# Designing a minibinder against a Schlafen AlbA-2 domain protein

The target is a bacterial protein containing a Schlafen AlbA-2 domain, and the sequence used here may represent only part of it. The site combines a helical face, bearing nonpolar and charged side chains, with neighbouring loops that expose backbone groups for hydrogen bonding.

Target sequence: MKFTESEIVELKSSTSELKEAIVSLSAMLNKHSKGAVYFGINDAGNVLGQQIGKSTLKDISKAISDCIEPKVYPDIQTKKIQGKDCIVVKVSGHDAVYSARGRYYLRIGEEDKKLSVDELRRLVEKKNNYAYSWGSELSDFSLSKVSVTTVKKFVEKGRKAGRIEYAYDSAR

Starting sequence of the 71-residue binder: SAERERRLMRASTDAFVEAIAIHQDPEASDAEFRRRLRRARELIERAKGNPRLRRTLSLQVEGVVRARERR

Backbone model:
Amino acid sequence: MKFTESEIVELKSSTSELKEAIVSLSAMLNKHSKGAVYFGINDAGNVLGQQIGKSTLKDISKAISDCIEPKVYPDIQTKKIQGKDCIVVKVSGHDAVYSARGRYYLRIGEEDKKLSVDELRRLVEKKNNYAYSWGSELSDFSLSKVSVTTVKKFVEKGRKAGRIEYAYDSAR
Amino acid sequence: SAERERRLMRASTDAFVEAIAIHQDPEASDAEFRRRLRRARELIERAKGNPRLRRTLSLQVEGVVRARERR
């Protein structure tokens, strides 16, 4: 099958790569307010599966709770893909800037860029401006304000509603 | 008063970002971190005109505190 990484999807051969997956999830949260990791699928998109023990899902949940701040509540499920056992972890959140083990990252294509102080300031200001001006005007917030030219741009463009779906509709 | 609120927002963001920079520096002192964090909290409290912004910034500060405690 044709699994590929994107700005909102990370593939890992097994939960032995959980630490790296958590960095990716935090980076996706900061860029897109959501993200997913598939364990049991390698970088080439080949489904390998992995062993899933009694505590495997709980261990993932605990690692995310310990490493990502502020707290997120992941959706962690097993799925059989091409007859093999895989784990799918999904996170969402849009009211904060998220750290992974005390460092801040942003998703750029399939990479997780560690943010400089200036880049972090800009991200925080963006989040604050949205919170500050939600009740007034949002014309610049709508649609594809993320101008990213990458091999994954087509996927992000097809999900432009993500910026709308994750906008502060709770500011009703 | 709207310009004053914007200045407070920028100042509190600056203090928070500086606290993060100190937190990420293994050579920086704990006293510097606490000083920057205290400044950030002070500025957040003065931004009373925007409760949602205060909540967002408070979440950021709390996250840094928890990350520091796990060092």

The binder's first helix lies along target Leu120, Arg121, Val124 and Asn128, while its third reaches target Asp66, Glu69, Asp95 and Val97. Every structure and binding effect described here, however believable, is computed and not measured. Each trial makes replacements in the best design so far, the incumbent, and is compared with it.

## Trial 1: Position 14

The first replacement is valine in place of Asp14, on the binder's first helix. The aspartate forms a salt bridge with target Arg121 but also sits near the like charge of target Glu125.

Predicted binding is essentially unchanged, and the starting design remains the incumbent. Val14 makes no lasting contact, and the binder settles differently, bringing its Arg6 against target Tyr132 and its Ala21 against target Val117. Losing an attraction and a repulsion together may roughly balance out.

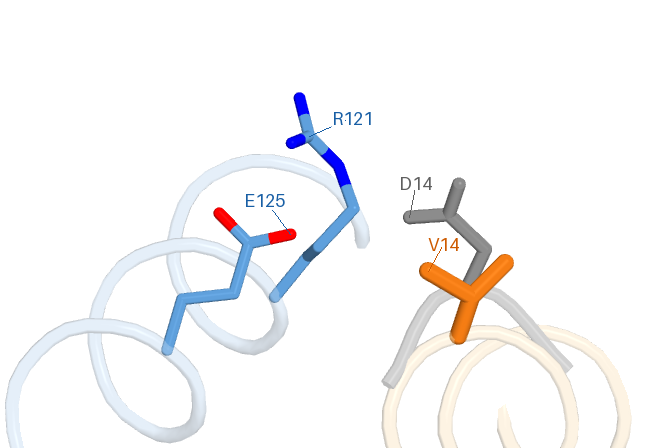
Valine in place of binder Asp14 near target Arg121 and Glu125, with the old side chain gray, the new one orange and target residues blue. Only one of the repeated predictions is pictured each time, with dashes for its possible hydrogen bonds; a bond that most other predictions lack is treated as absent in the text.

## Trial 2: Position 16

This trial puts tyrosine in place of Phe16, a first-helix residue whose ring rests against target Val124.

The variant scores about level with the incumbent and is not kept. Although the binder moves, Tyr16 still meets Val124. The ring common to both residues probably supplies the contact, with the hydroxyl adding little.

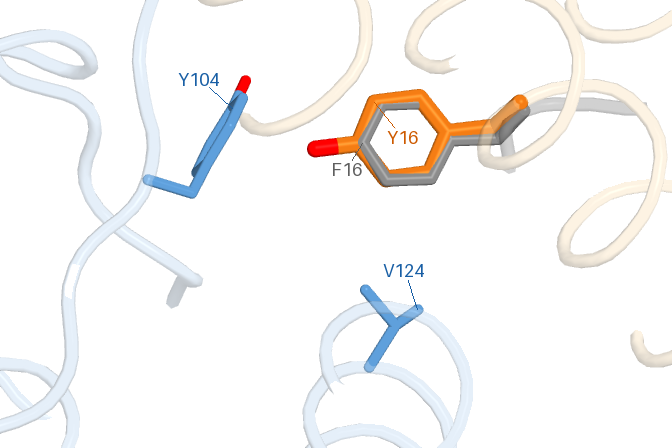
Tyrosine in place of binder Phe16 beside target Tyr104 and Val124, with the old binder superimposed on the new pose.

## Trial 3: Position 22

Next comes threonine in place of Ile22, which lies on the first helix and has no persistent contact with the target.

Predicted affinity rises sharply, and the Thr22 design becomes the incumbent. Threonine does not engage the target either, but contacts appear elsewhere: binder Glu5 meets target Tyr132, while binder Arg55 forms a salt bridge with target Asp95 and binder Leu59 lies against that same aspartate. The effect seems indirect, perhaps through how the helices settle, and local contacts do not explain it.

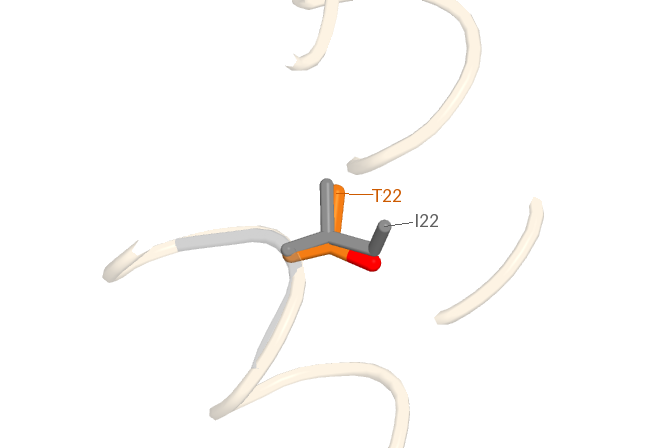
Threonine in place of binder Ile22, with the old binder superimposed on the new pose and no target residue near enough to draw.

## Trial 4: Position 17

Here the binder carries glycine in place of Val17, a first-helix residue that lies against target Arg121 and Val124.

Predicted binding is greatly reduced, so valine stays. Gly17 only grazes target Val117, and the binder slides. Its Thr13 gains contact with target Arg121 and its Phe16 with target Tyr104 and Leu120, but the Thr13 hydrogen bond to target Asn128 disappears, as do the contacts of binder Glu5 and Met9 with target Tyr132. Glycine removes nonpolar surface and favors helices poorly, and either could contribute.

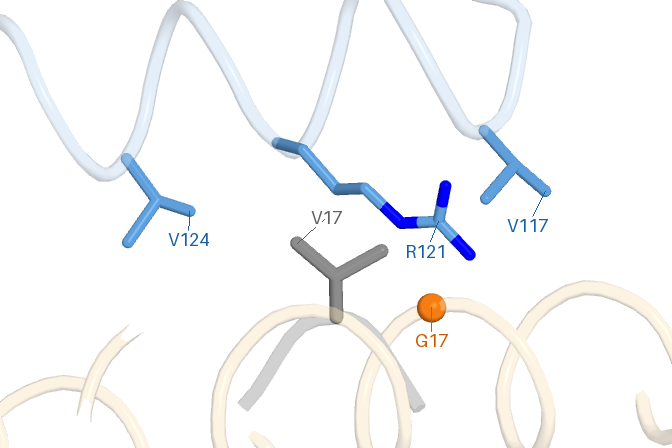
Glycine in place of binder Val17, with target Val117, Arg121 and Val124.

## Trial 5: Position 70

The replacement is glutamine in place of Arg70, near the end of the third helix. The arginine forms salt bridges with target Asp66 and Glu69 and a hydrogen bond to the Asp66 backbone, although target Lys71 is close by.

Predicted affinity falls, and Arg70 is retained. Glutamine preserves the backbone hydrogen bond but cannot form the salt bridges; farther away, binder Met9 loses target Tyr132. This acidic patch appears to reward a positive charge despite the neighbouring lysine.

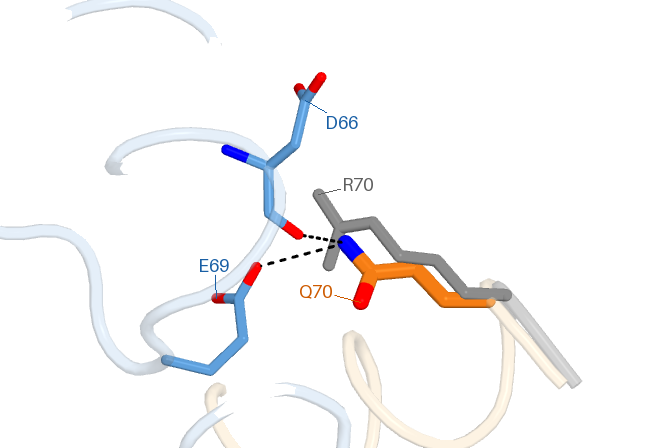
Glutamine in place of binder Arg70 near target Asp66 and Glu69, with the old binder superimposed on the new pose.

## Trial 6: Position 23

This variant has arginine in place of His23, a first-helix residue that just brushes target Gly102.

It scores far below the incumbent and is set aside. The complex cannot be modelled reliably, so no new contacts can be assigned. A long cationic side chain may suit this loop poorly, given that the next target residue is Arg103, but that is conjecture.

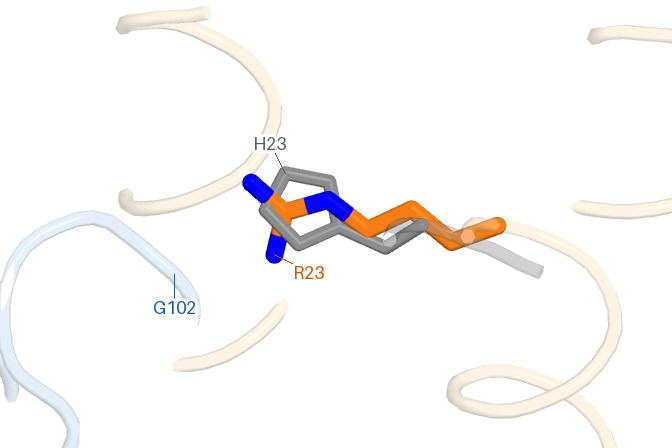
Arginine in place of binder His23, with target Gly102.

## Trial 7: Position 18

The binder now receives threonine in place of Glu18, which in the incumbent reaches from the first helix to form a salt bridge with target Arg121.

Predicted affinity falls steeply, and the glutamate stays. Short and uncharged, Thr18 finds no stable partner on the target. The lost salt bridge is a likely cause, along with threonine's weaker helix preference. Compare trial 1, where removing a bridge to the same arginine also relieves a repulsion.

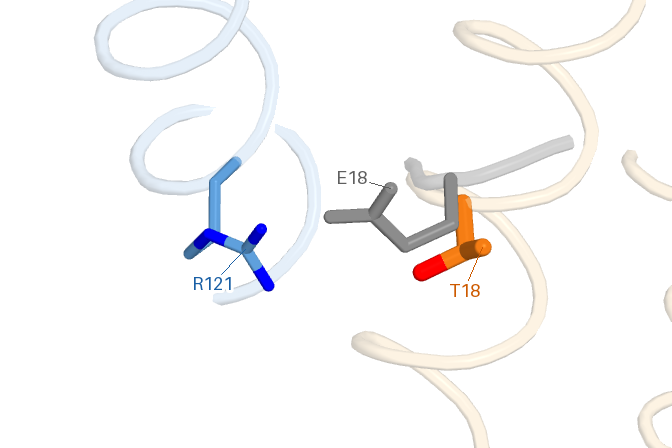
Threonine in place of binder Glu18, with target Arg121.

## Trial 8: Positions 55 and 59

Two third-helix replacements come together: histidine in place of Arg55 and proline in place of Leu59. The arginine pairs with target Asp95, and the leucine touches target Pro70 and Asp95.

Predicted binding is reduced, and neither is carried forward. His55 scarcely reaches Asp95, and Pro59 keeps only Pro70. Target Tyr132 loses binder Glu5, Met9 and Asn50 while gaining binder Arg52. Both the missing salt bridge and proline's tendency to distort a helix could matter, and this trial cannot separate them.

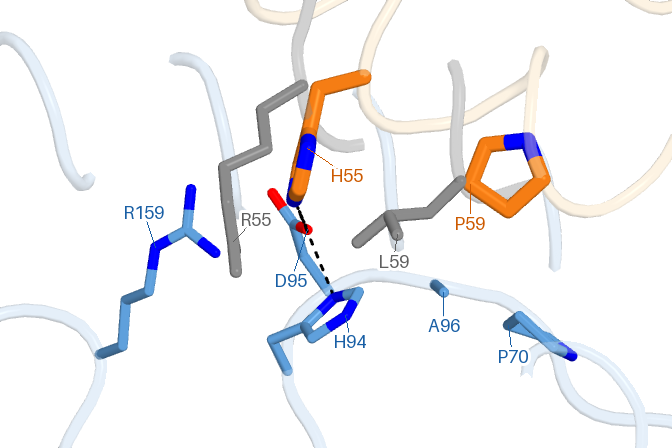
Histidine in place of binder Arg55 and proline in place of Leu59, near target Pro70, His94, Asp95 and Ala96.

## Trial 9: Position 66

This trial reverses a charge on the third helix, with glutamate in place of Arg66. The arginine forms a salt bridge with target Glu69 and lies near the positive target Lys71.

Predicted binding is greatly improved, and Glu66 joins Thr22 in the new incumbent. The glutamate still lies against Glu69 and accepts a hydrogen bond from the Lys71 backbone. Binder Ala67 and Arg70 also close onto Glu69, and target Ala96 exchanges binder Gln60 for Leu59. Relief of repulsion and a snugger fit against the loop plausibly outweigh the lost salt bridge.

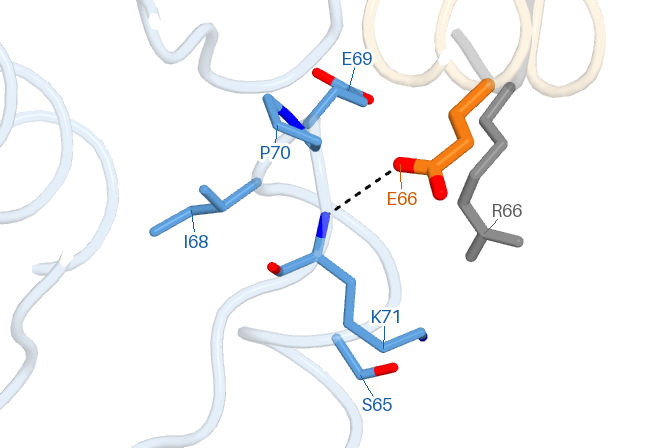
Glutamate in place of binder Arg66, beside target Ile68, Glu69, Pro70 and Lys71.

## Trial 10: Position 67

One residue along the third helix, the replacement is valine in place of Ala67, whose methyl group touches target Glu69.

The design scores well below the incumbent, which keeps its alanine. Val67 meets target Gly102 instead. Binder Glu66 now sits near the like charge of target Glu69, and binder Asp14 near that of target Glu125, while several first-helix contacts vanish. The branched side chain is probably too bulky for the close approach that alanine allows.

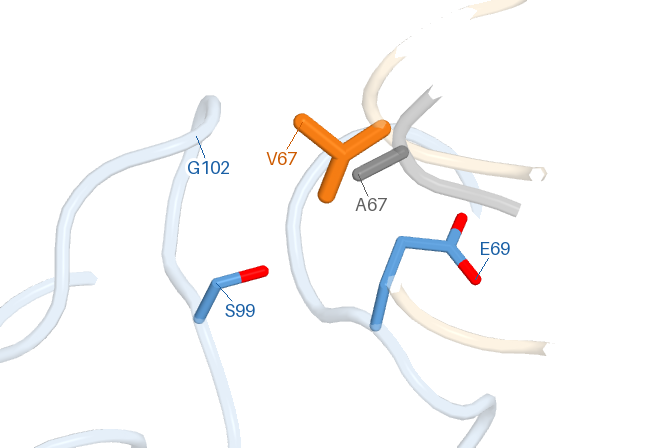
Valine in place of binder Ala67, with target Glu69, Ser99 and Gly102.

## Trial 11: Position 59

Here the third helix carries phenylalanine in place of Leu59, which in this incumbent rests on target Asp95 and Ala96.

A large fall in predicted affinity follows, and leucine is retained. The ring lies against target Pro70 instead. Binder Gln24 loses its hydrogen bond to the target Gly102 backbone, and target Glu69 loses binder Ala67 and faces the like charge of binder Glu66. Like proline in trial 8, phenylalanine misses Asp95, suggesting that leucine's shape suits this loop better.

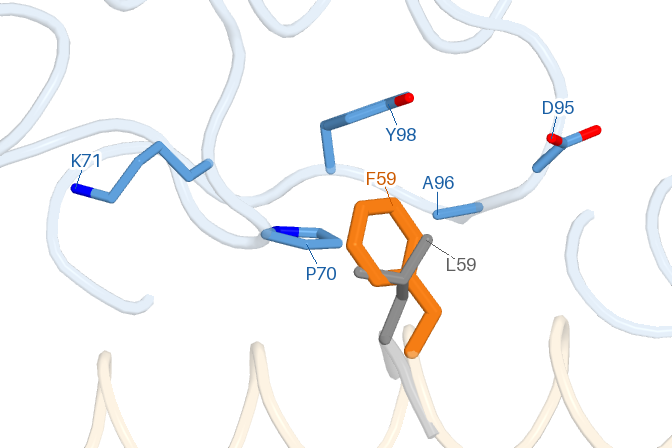
Phenylalanine in place of binder Leu59, among target Pro70, Lys71, Asp95, Ala96 and Tyr98.

## Trial 12: Positions 56 and 60

Two third-helix side chains are shortened, with alanine in place of Thr56 and asparagine in place of Gln60. The threonine touches target Asp95 and Ala131 and hydrogen-bonds to the Asp95 backbone; the glutamine hydrogen-bonds to target Asn128.

Predicted binding is improved, and both replacements enter the incumbent. Ala56 stays against Asp95, while Asn60 bonds to the backbone of target Val97. Binder Phe16 gains target Val97 and Tyr104, and binder Ala21 gains target Val117, although other contacts lapse, including that of binder Val17 with target Val124. Shorter side chains may let the binder seat closer, but neither replacement can be credited alone.

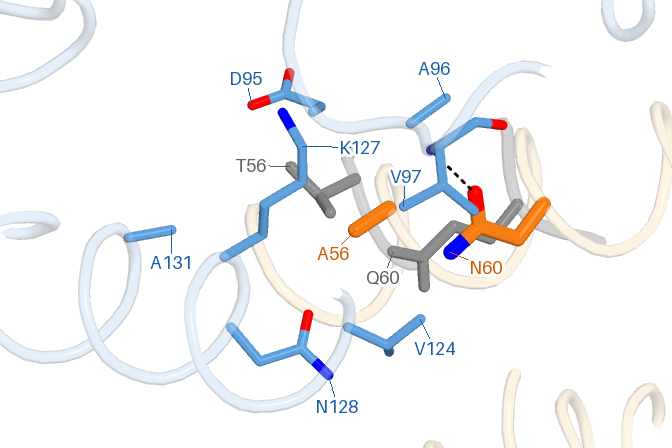
Alanine in place of binder Thr56 and asparagine in place of Gln60, near target Asp95, Val97, Asn128 and Ala131.

## Trial 13: Positions 17 and 52

This variant has tryptophan in place of both Val17 and Arg52. The first-helix valine lies against target Arg121, while the third-helix arginine only skims target Ala131 and Gly135.

Predicted affinity falls a long way, and the incumbent stands. No dependable binding arrangement emerges. Either large ring could crowd the interface, and the responsibility cannot be divided.

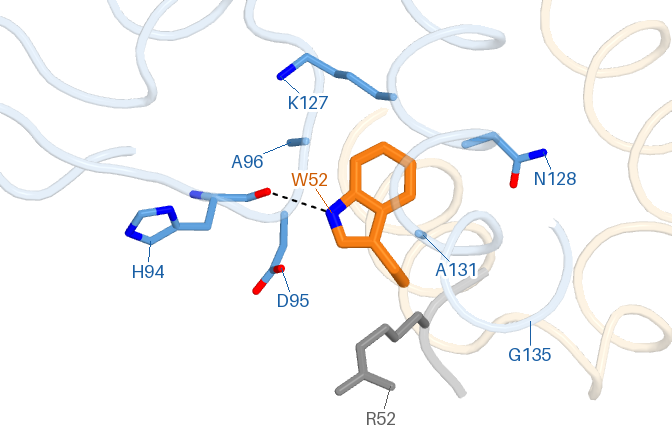
Tryptophan in place of binder Arg52, with target residues including Asp95, Asn128, Ala131 and Gly135.

## Trial 14: Positions 17 and 60

The replacements are isoleucine in place of Val17, which touches target Arg121, and glycine in place of Asn60, which hydrogen-bonds to the target Val97 backbone.

The pair scores far below the incumbent and is discarded. Ile17 reaches target Leu120 as well as Arg121, but Gly60 holds nothing. The binder moves, separating its Phe16 from target Val97, its Gln24 from target Gly102 and its Ala56 from target Asp95. The lost hydrogen bond and a more flexible helix are plausible causes, though isoleucine's extra bulk may contribute.

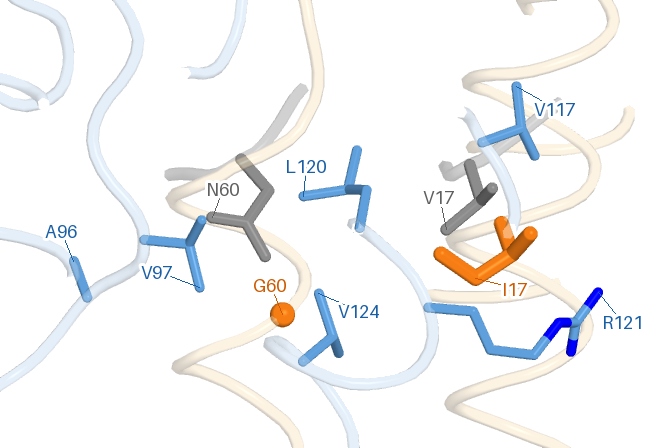
Isoleucine in place of binder Val17 and glycine in place of Asn60, with target Val97, Leu120, Arg121 and Val124.

## Trial 15: Positions 2 and 66

This trial combines glutamate in place of Ala2 with arginine in place of Glu66. The alanine, at the start of the first helix, lightly touches target Tyr132; the glutamate lies against target Glu69 and bonds to the target Lys71 backbone.

Predicted binding is reduced, and neither replacement is kept. Glu2 remains peripheral. Arg66 recovers its salt bridge with Glu69 but lacks the Lys71 hydrogen bond, and binder Glu62 and Ala67 leave target Pro70 and Glu69, respectively. The result agrees with trial 9, although an effect of Glu2 cannot be excluded.

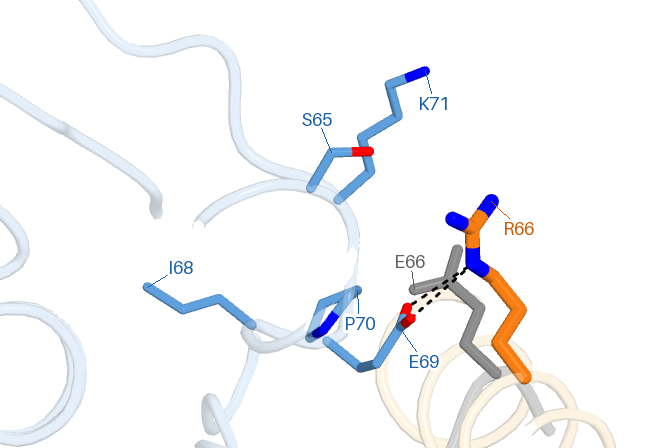
Arginine in place of binder Glu66, beside target Ile68, Glu69, Pro70 and Lys71.

## The resulting design

The best design comes from trial 12 and carries Thr22, Ala56, Asn60 and Glu66. Its interface is modelled with confidence, and its predicted binding is greatly improved over the start.

Final sequence: SAERERRLMRASTDAFVEAIATHQDPEASDAEFRRRLRRARELIERAKGNPRLRRALSLNVEGVVEARERR

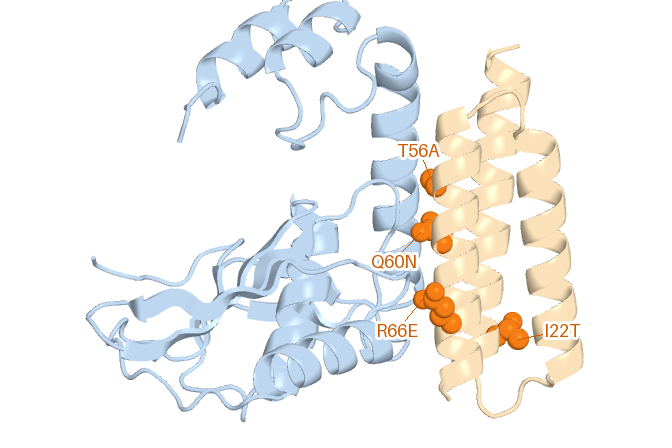
The final complex, with the target pale blue, the binder pale orange and side chains that differ from the start as orange spheres.

## What this target wants from a binder

On the binder's first helix, the predictions favor a largely nonpolar face, with Met9, Phe16, Val17 and Ile20 covering the target from Tyr132 through Val124 and Leu120 to Tyr104. Position 16 accepts either ring tried, and valine fares best at 17, although larger residues appear there only in paired replacements. Thr13 and Gln24 add hydrogen bonds to target Asn128 and Gly102. Glutamate is favored at 18, even though its bridge to target Arg121 is not a steady feature of the final model, and threonine is favored at 22, away from the interface.

On the binder's third helix, the predictions favor a close fit to the target's loops: Arg55 and Leu59 by Asp95 and Ala96, the compact Ala56 and Asn60 pair by Asp95 and Val97, and a small Ala67 against Glu69. Charge needs precise placement, with glutamate at 66 beside target Lys71 and arginine at 70 beside target Asp66 and Glu69.

The predictions argue against glycine at 17, arginine at 23 or 66, added bulk at 59 or 67, and neutralizing 18 or 70. Proline or glycine within the third helix also warrants caution, although each is tried only alongside another replacement.